# Tuning a minibinder against SoxS

The starting design was a 76-residue minibinder that sat with one of its strands paired along a strand of its target, the SoxS protein from Paracoccus.

Target sequence: MAAAMMPGAVQAGQTGLNWNRQSLRLMMVSEAGCEFCRAWRAQIAPGFDRSRPGVAAPLFEVDMNGPYPDGLALAGRPRVTPSFILLDRGVETGRIEGYVGARDFYPVLERMMTRAGAAVPRMGA

Starting binder: MKKYRLKNQKELEKEIEGKRLVEVKLPKGVVIKAEDEGVEEVYALENGFILVAKKAIIHINWKMKGIIFVLKDKNE

Here is the predicted structure of the unmutated complex.
């Protein structure tokens, strides 16, 4: 029995429908030479996957200049890096543009998720 | 409407008093129009500022150069 049933994002016959069949995802838009992206990766990324928002909306990264995954419905072209776009089955429900520091990232992210009506389940709290 | 080049928390807090944000111009030709975004709140912080808009929360670091605020007196 192979590990063909990878975590939530993969099933037999997968065709790139993750956006349409996944609950929430957080798309981080970045670019080469982005000082604030480096700061975020140093300060937040190490613990993000096990945080409450990270469990609720697993992160993936896209370069600002693309390529972007198929099936996205964004409110607009990303315009600053980093940007963090909350996707509900590929449809943007909110975004955080920019990064001012570690102190504000999680409170702001959770506020954005709450405003978008997203459930932020307690996973292992 | 007037344009202001504000560089820190104190300047923004002072200048925004009694005024309404119309837009913020950022490097690389990025313009954030407050009405289009539905900006509800502006928070000045030591390291930057935050715009709370209807569908977005926008963090701008003061290290970003060339920030221009377009403000309008509230009695218009």
């Amino acid at each position: 029995m192979a590990a063909a049933m990878m975590p939530g994002a993969v099933q037999a016959g997968q065709t790139g429908l993750n956006w349409n069949r996944q609950s929430l995802r957080l798309m981080m838009v970045s670019e080469a030479g982005c000082e604030f992206c480096r700061a975020w990766r140093a300060q937040i990324a190490p613990g993000f996957d096990r945080s409450r928002p990270g469990v609720a909306a697993p992160l993936f990264e896209v370069d600002m200049n693309g390529p972007y995954p198929d099936g996205l419905a964004l409110a607009g072209r990303p315009r600053v890096t980093p940007s963090f776009i909350l996707l509900d089955r590929g449809v943007e429900t909110g975004r955080i543009e920019g990064y001012v520091g570690a102190r504000d990232f999680y409170p702001v992210l959770e506020r954005m998720m709450t405003r978008a009506g997203a459930a932020v389940p307690r996973m292992g709290a | 409407m007037k344009k202001y080049r504000l560089k820190n928390q104190k300047e923004l807090e002072k200048e925004i008093e009694g005024k309404r944000l119309v837009e913020v111009k950022l490097p690389k030709g990025v313009v954030i129009k407050a009405e289009d975004e539905g900006v509800e709140e502006v928070y000045a912080l030591e390291n930057g500022f935050i715009l709370v808009a209807k569908k977005a929360i926008i963090h701008i670091n003061w290290k970003m150069k060339g920030i221009i605020f377009v403000l309008k007196d509230k009695n218009e």

Backbone hydrogen bonds joined binder Lys55, Ile57 and His59 to target Arg95 and Glu97, while the Ile57 side chain rested against Val108 and Met112 on a target helix. Around this core, binder Lys28, Glu37 and Glu41 formed salt bridges with target Glu31, Arg79 and Arg111, respectively. All structures and outcomes here were computed, not measured, and real binding may differ.

## 1. p.Ala53Leu

The p.Ala53Leu mutant was predicted to associate with SoxS far more readily than the starting design, and it was carried forward. This loop position kept its backbone hydrogen bond to target Arg115, so its own contacts did not explain the gain. Elsewhere, some strand packing disappeared, while binder Glu46 gained a salt bridge to target Arg103 and binder Asn61 bonded to the backbone of target Val100, suggesting that the interface had resettled.

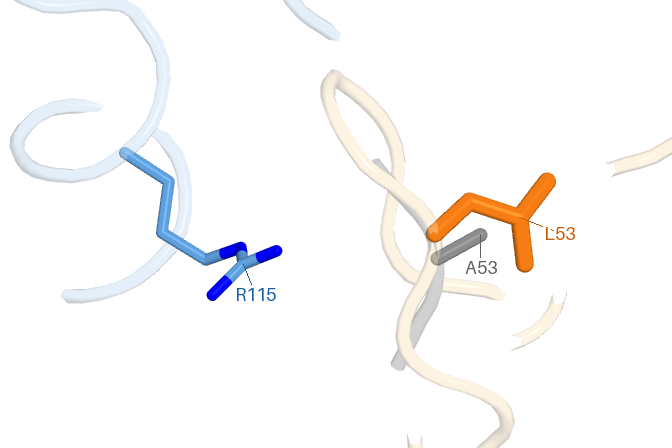
The p.Ala53Leu edit, with the old side chain in gray, the new one in orange and target Arg115 in blue. In every panel, a dashed line is a polar contact in that particular model; some don't hold up in repeat predictions, and the text doesn't count them.

## 2. p.Val31Ser

With p.Val31Ser, modelled affinity was far lower than for the best design so far. Valine, in the binder's third strand, had only grazed target Arg79, and serine made no lasting contact. Valine suits strands better than small, polar serine does, so the cost may have arisen within the binder's own fold.

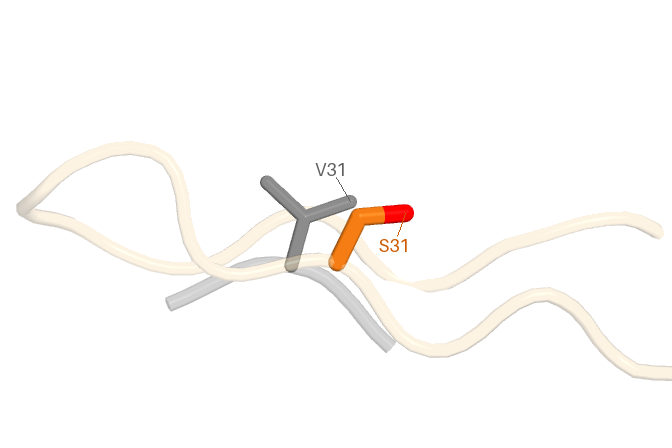
The p.Val31Ser edit, with no target residue near enough to draw.

## 3. p.Ile60Val

The edit p.Ile60Val brought a large decline in predicted binding. In the pairing strand, isoleucine had lightly touched target Glu97 and Val100, whereas valine brushed only Val100. Binder Tyr43 gained a hydrogen bond to target Arg111, but binder Lys55 lost its backbone pairing with target Arg95. The extra carbon perhaps helped seat the strand.

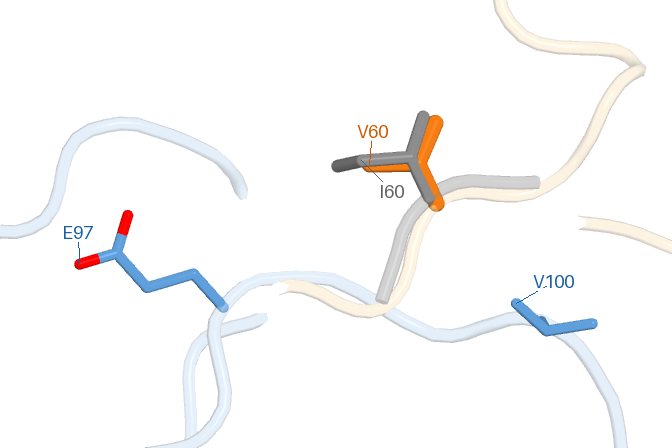
The p.Ile60Val edit beside target Glu97 and Val100.

## 4. p.His59Tyr

The p.His59Tyr mutant was expected to bind far less readily than the best design so far. Histidine had paired through its backbone with target Glu97 and leaned on target Val100, Asp104 and Val108. The mutant could not be placed reliably, leaving its contacts unknown, but the larger ring may have crowded this spot.

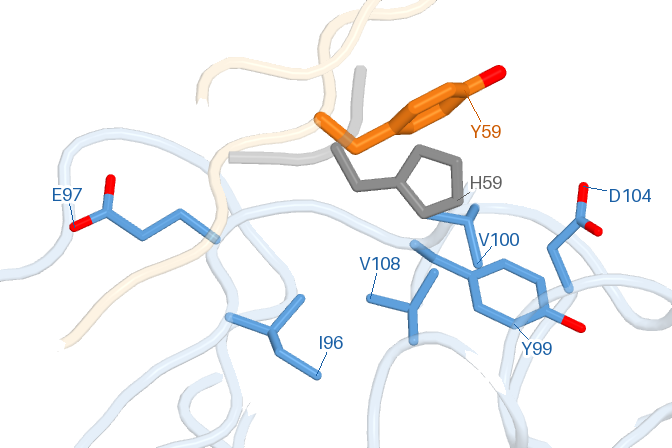
The p.His59Tyr edit among target residues including Glu97, Val100, Asp104 and Val108.

## 5. p.Ile58Phe

Computed affinity was higher with p.Ile58Phe, which joined Leu53 in the best design so far. Isoleucine had merely skimmed target Arg79 and Glu97 from the pairing strand. Phenylalanine settled against target Val80 and Glu97, and binder Val31 gained a backbone hydrogen bond to target Arg79. The broad ring probably covered nonpolar surface beyond isoleucine's reach.

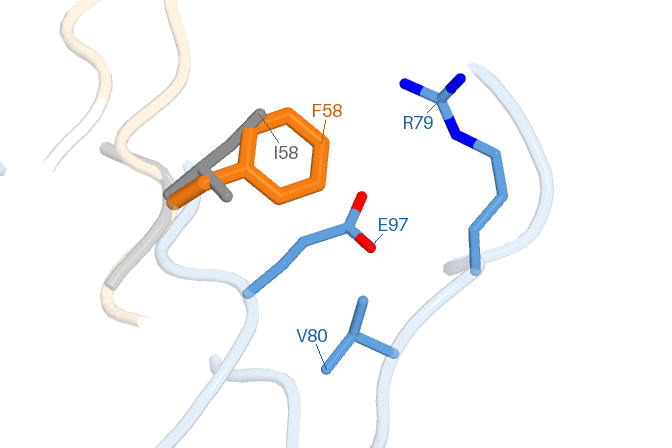
The p.Ile58Phe edit with target Arg79, Val80 and Glu97.

## 6. p.His59Ala

The edit p.His59Ala improved predicted binding and was kept. Alanine preserved the backbone bonds to target Glu97 and Tyr99 and the contact with Val100, while giving up the target helix's Asp104 and Val108. Together with the tyrosine result, this suggested that a small side chain let the strands pair more comfortably.

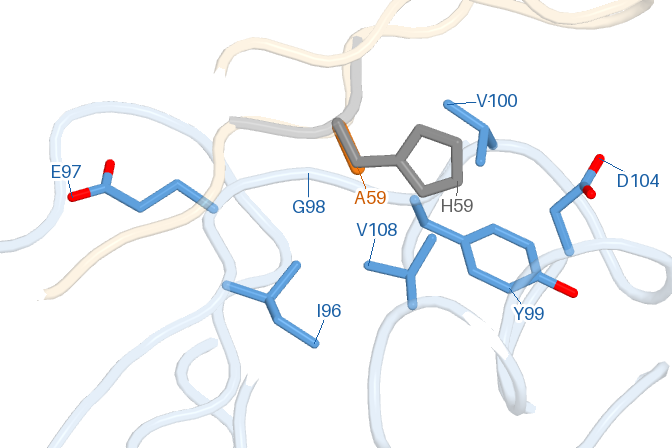
The p.His59Ala edit with target Ile96 through Val100, Asp104 and Val108.

## 7. p.Ala56Lys

The p.Ala56Lys mutant was predicted to associate about as readily as the best design so far, and was set aside. Like alanine, lysine lay against target Arg95 from the pairing strand. It added a salt bridge to target Glu97 but brought positive charge near target Arg79 and Arg95, so attraction and repulsion may have cancelled.

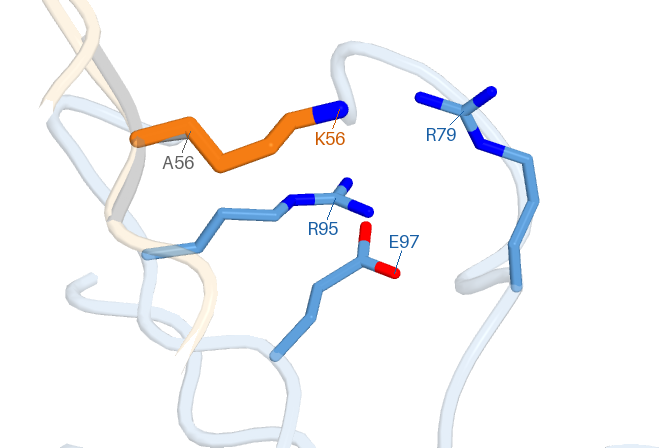
The p.Ala56Lys edit with target Arg79, Arg95 and Glu97.

## 8. p.Leu45Arg

Modelled affinity seemed about the same with p.Leu45Arg, so leucine stayed. Both side chains reached from the binder's fourth strand to target Asp104, and arginine added a salt bridge there. Exposed charge pairs compete with water and often yield little, and the lost hydrogen bond between binder Tyr43 and target Arg111 may also have offset any gain.

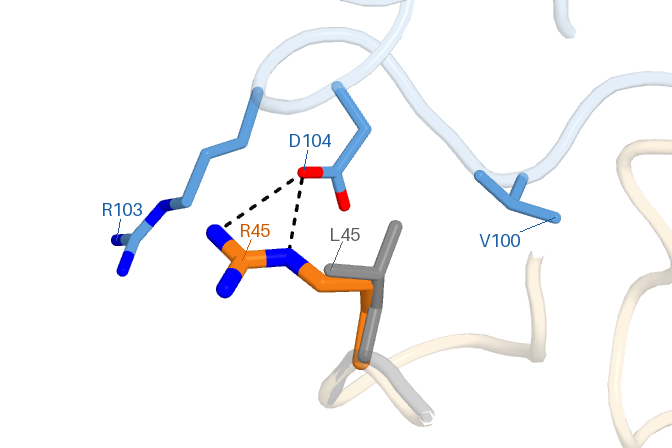
The p.Leu45Arg edit near target Val100, Arg103 and Asp104.

## 9. p.Tyr43Glu

The edit p.Tyr43Glu left predicted binding essentially unchanged and was not kept. In the fourth strand, tyrosine's hydrogen bond to target Arg111 became a salt bridge. Either polar partner apparently served that arginine about equally well.

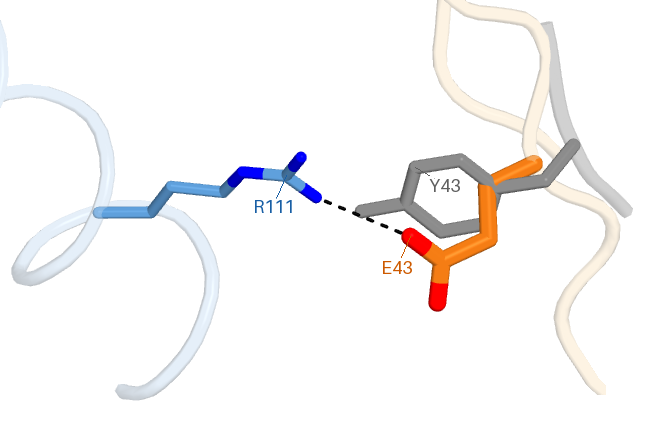
The p.Tyr43Glu edit beside target Arg111.

## 10. p.Ala59Gln

The p.Ala59Gln mutant was computed to bind less readily than the best design so far. Glutamine retained alanine's strand pairing, touched more of the target and added hydrogen bonds to the backbone of target Gly98 and Val100. However, binder Lys55 lost its pairing with target Arg95. Bulk at position 59 again seemed to carry a cost, despite the added contacts.

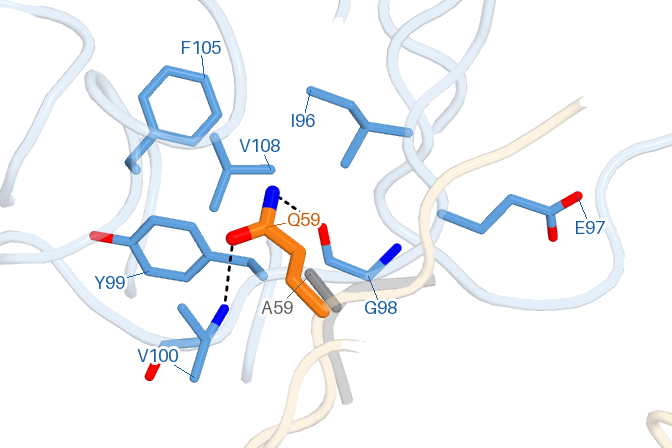
The p.Ala59Gln edit with target Ile96 through Val100, Phe105 and Val108.

## 11. p.Lys55Ser

With p.Lys55Ser, expected affinity was about the same, and lysine remained. This loop position bonded to target Arg95 backbone to backbone, which serine did just as lysine had. The long, charged side chain appeared to contribute little.

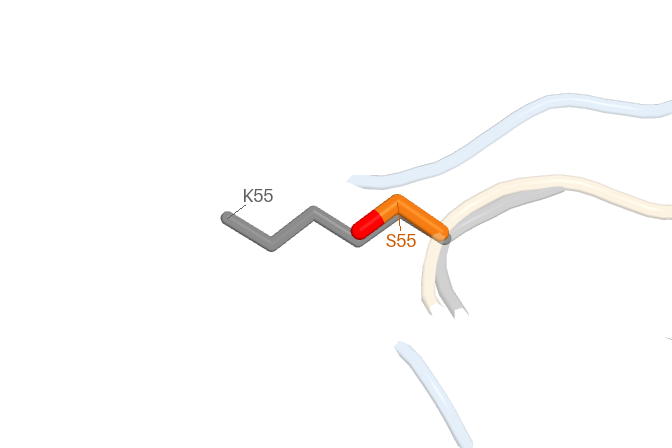
The p.Lys55Ser edit, with no target residue within drawing range.

## 12. p.Val52Ile

The edit p.Val52Ile made no clear difference to modelled binding and was dropped. From the binder's fifth strand, valine had rested on target Arg115, and isoleucine reached target Arg111 too. A little more contact with a flexible arginine was presumably worth little.

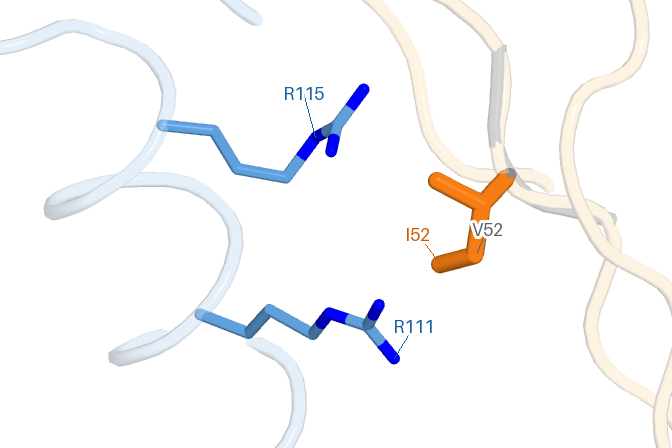
The p.Val52Ile edit beside target Arg111 and Arg115.

## 13. p.Leu53Ala

The p.Leu53Ala mutant, which restored the starting residue, was predicted to associate about as readily as the best design so far, so leucine stayed. The backbone hydrogen bond to target Arg115 persisted. Leucine's large early advantage thus seemed to depend on context, fading once binder Phe58 and Ala59 were present, although the contacts did not reveal why.

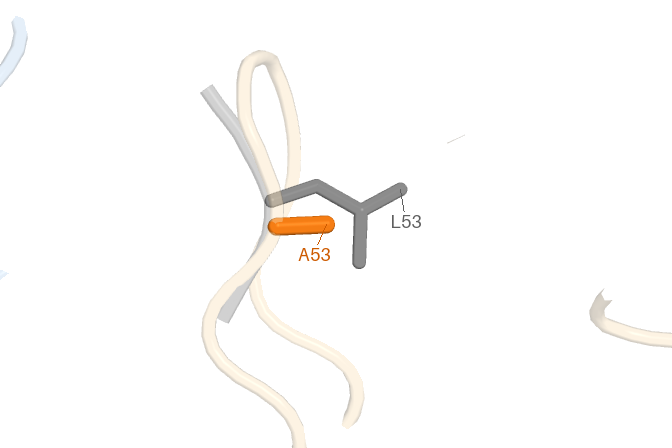
The p.Leu53Ala edit, with no target residue close enough to show.

## 14. p.Lys55Tyr

Computed affinity with p.Lys55Tyr roughly matched that of the best design so far, which stood. Tyrosine kept the backbone bond to target Arg95 and added nothing. As with serine, the main chain appeared to do the work here.

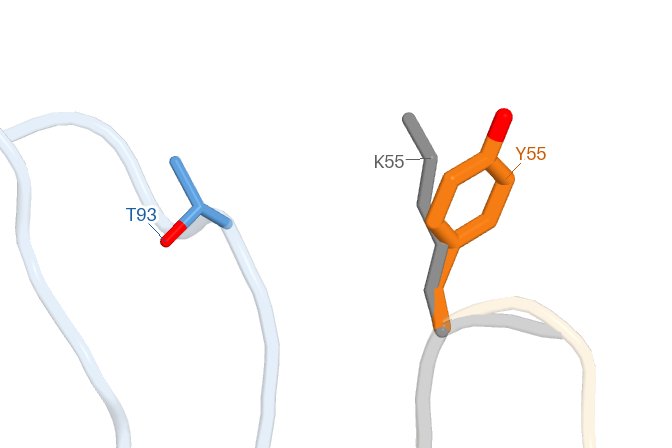
The p.Lys55Tyr edit near target Thr93.

## 15. p.Ala56Ser

The edit p.Ala56Ser left expected binding much as it was and was not adopted. Serine lay against target Arg95 as alanine had, and its hydroxyl found no hydrogen-bonding partner on the target.

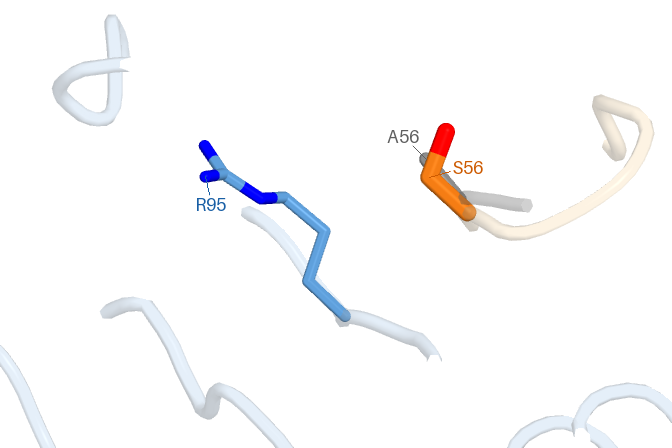
The p.Ala56Ser edit beside target Arg95.

## 16. p.Leu53Tyr

The p.Leu53Tyr mutant was modelled as associating less readily than the best design so far. Leucine's backbone hydrogen bond to target Arg115 gave way to a glancing contact. The aromatic ring may have shifted the loop out of a position that both leucine and alanine allowed.

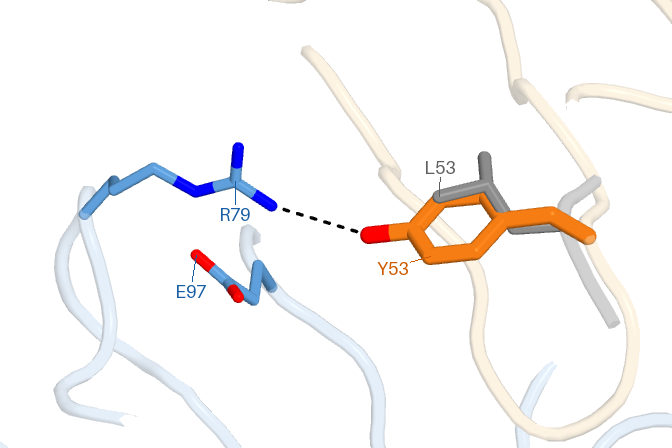
The p.Leu53Tyr edit with target Arg79 and Glu97.

## 17. p.Ile57Met

Predicted affinity was about the same with p.Ile57Met, and isoleucine was retained. Methionine reproduced the backbone pairing with target Arg95 and Glu97 and the contacts with target Val108, Arg111 and Met112. This largely nonpolar patch apparently accepted either similarly sized hydrophobic side chain.

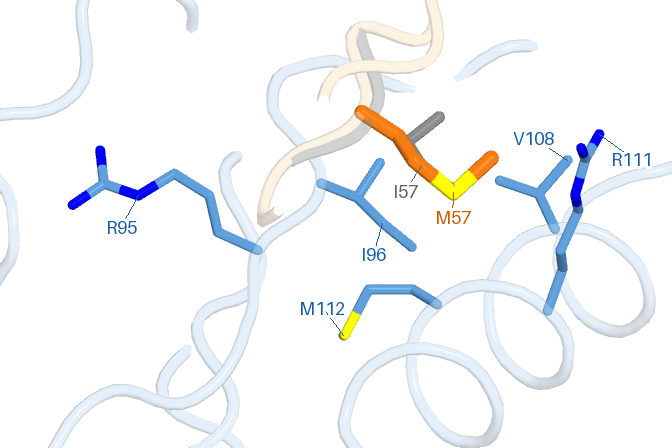
The p.Ile57Met edit with target Arg95, Ile96, Val108, Arg111 and Met112.

## The final design and what SoxS wants

The best design overall was mutant 6, carrying p.Ala53Leu, p.Ile58Phe and p.His59Ala. It was predicted to bind far better than the start, with a confidently modelled interface.

Final binder: MKKYRLKNQKELEKEIEGKRLVEVKLPKGVVIKAEDEGVEEVYALENGFILVLKKAIFAINWKMKGIIFVLKDKNE

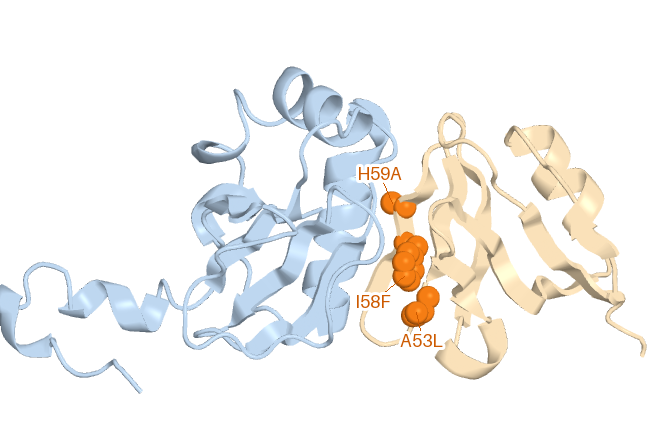
The final complex, with the target in pale blue, the binder in pale orange and the side chains that differ from the start as orange spheres.

The predictions favored a binder whose residues 55 to 59 paired through the backbone with target Arg95, Glu97 and Tyr99. Along that binder strand, they favored isoleucine or methionine at 57 against the target helix, phenylalanine at 58 against target Val80, small alanine at 59, and isoleucine over valine at 60. Binder position 53 fared best with leucine or, in the final context, alanine, both of which preserved the backbone bond to target Arg115.

The edits to avoid, by these predictions, were larger side chains at binder position 59, tyrosine at 53, serine at 31 and shortening at 60. Binder positions 43, 45, 52, 55 and 56 tolerated the substitutions tried, but new salt bridges brought no clear computed benefit. Side chains sized to fit along the paired strand counted for more than added charge.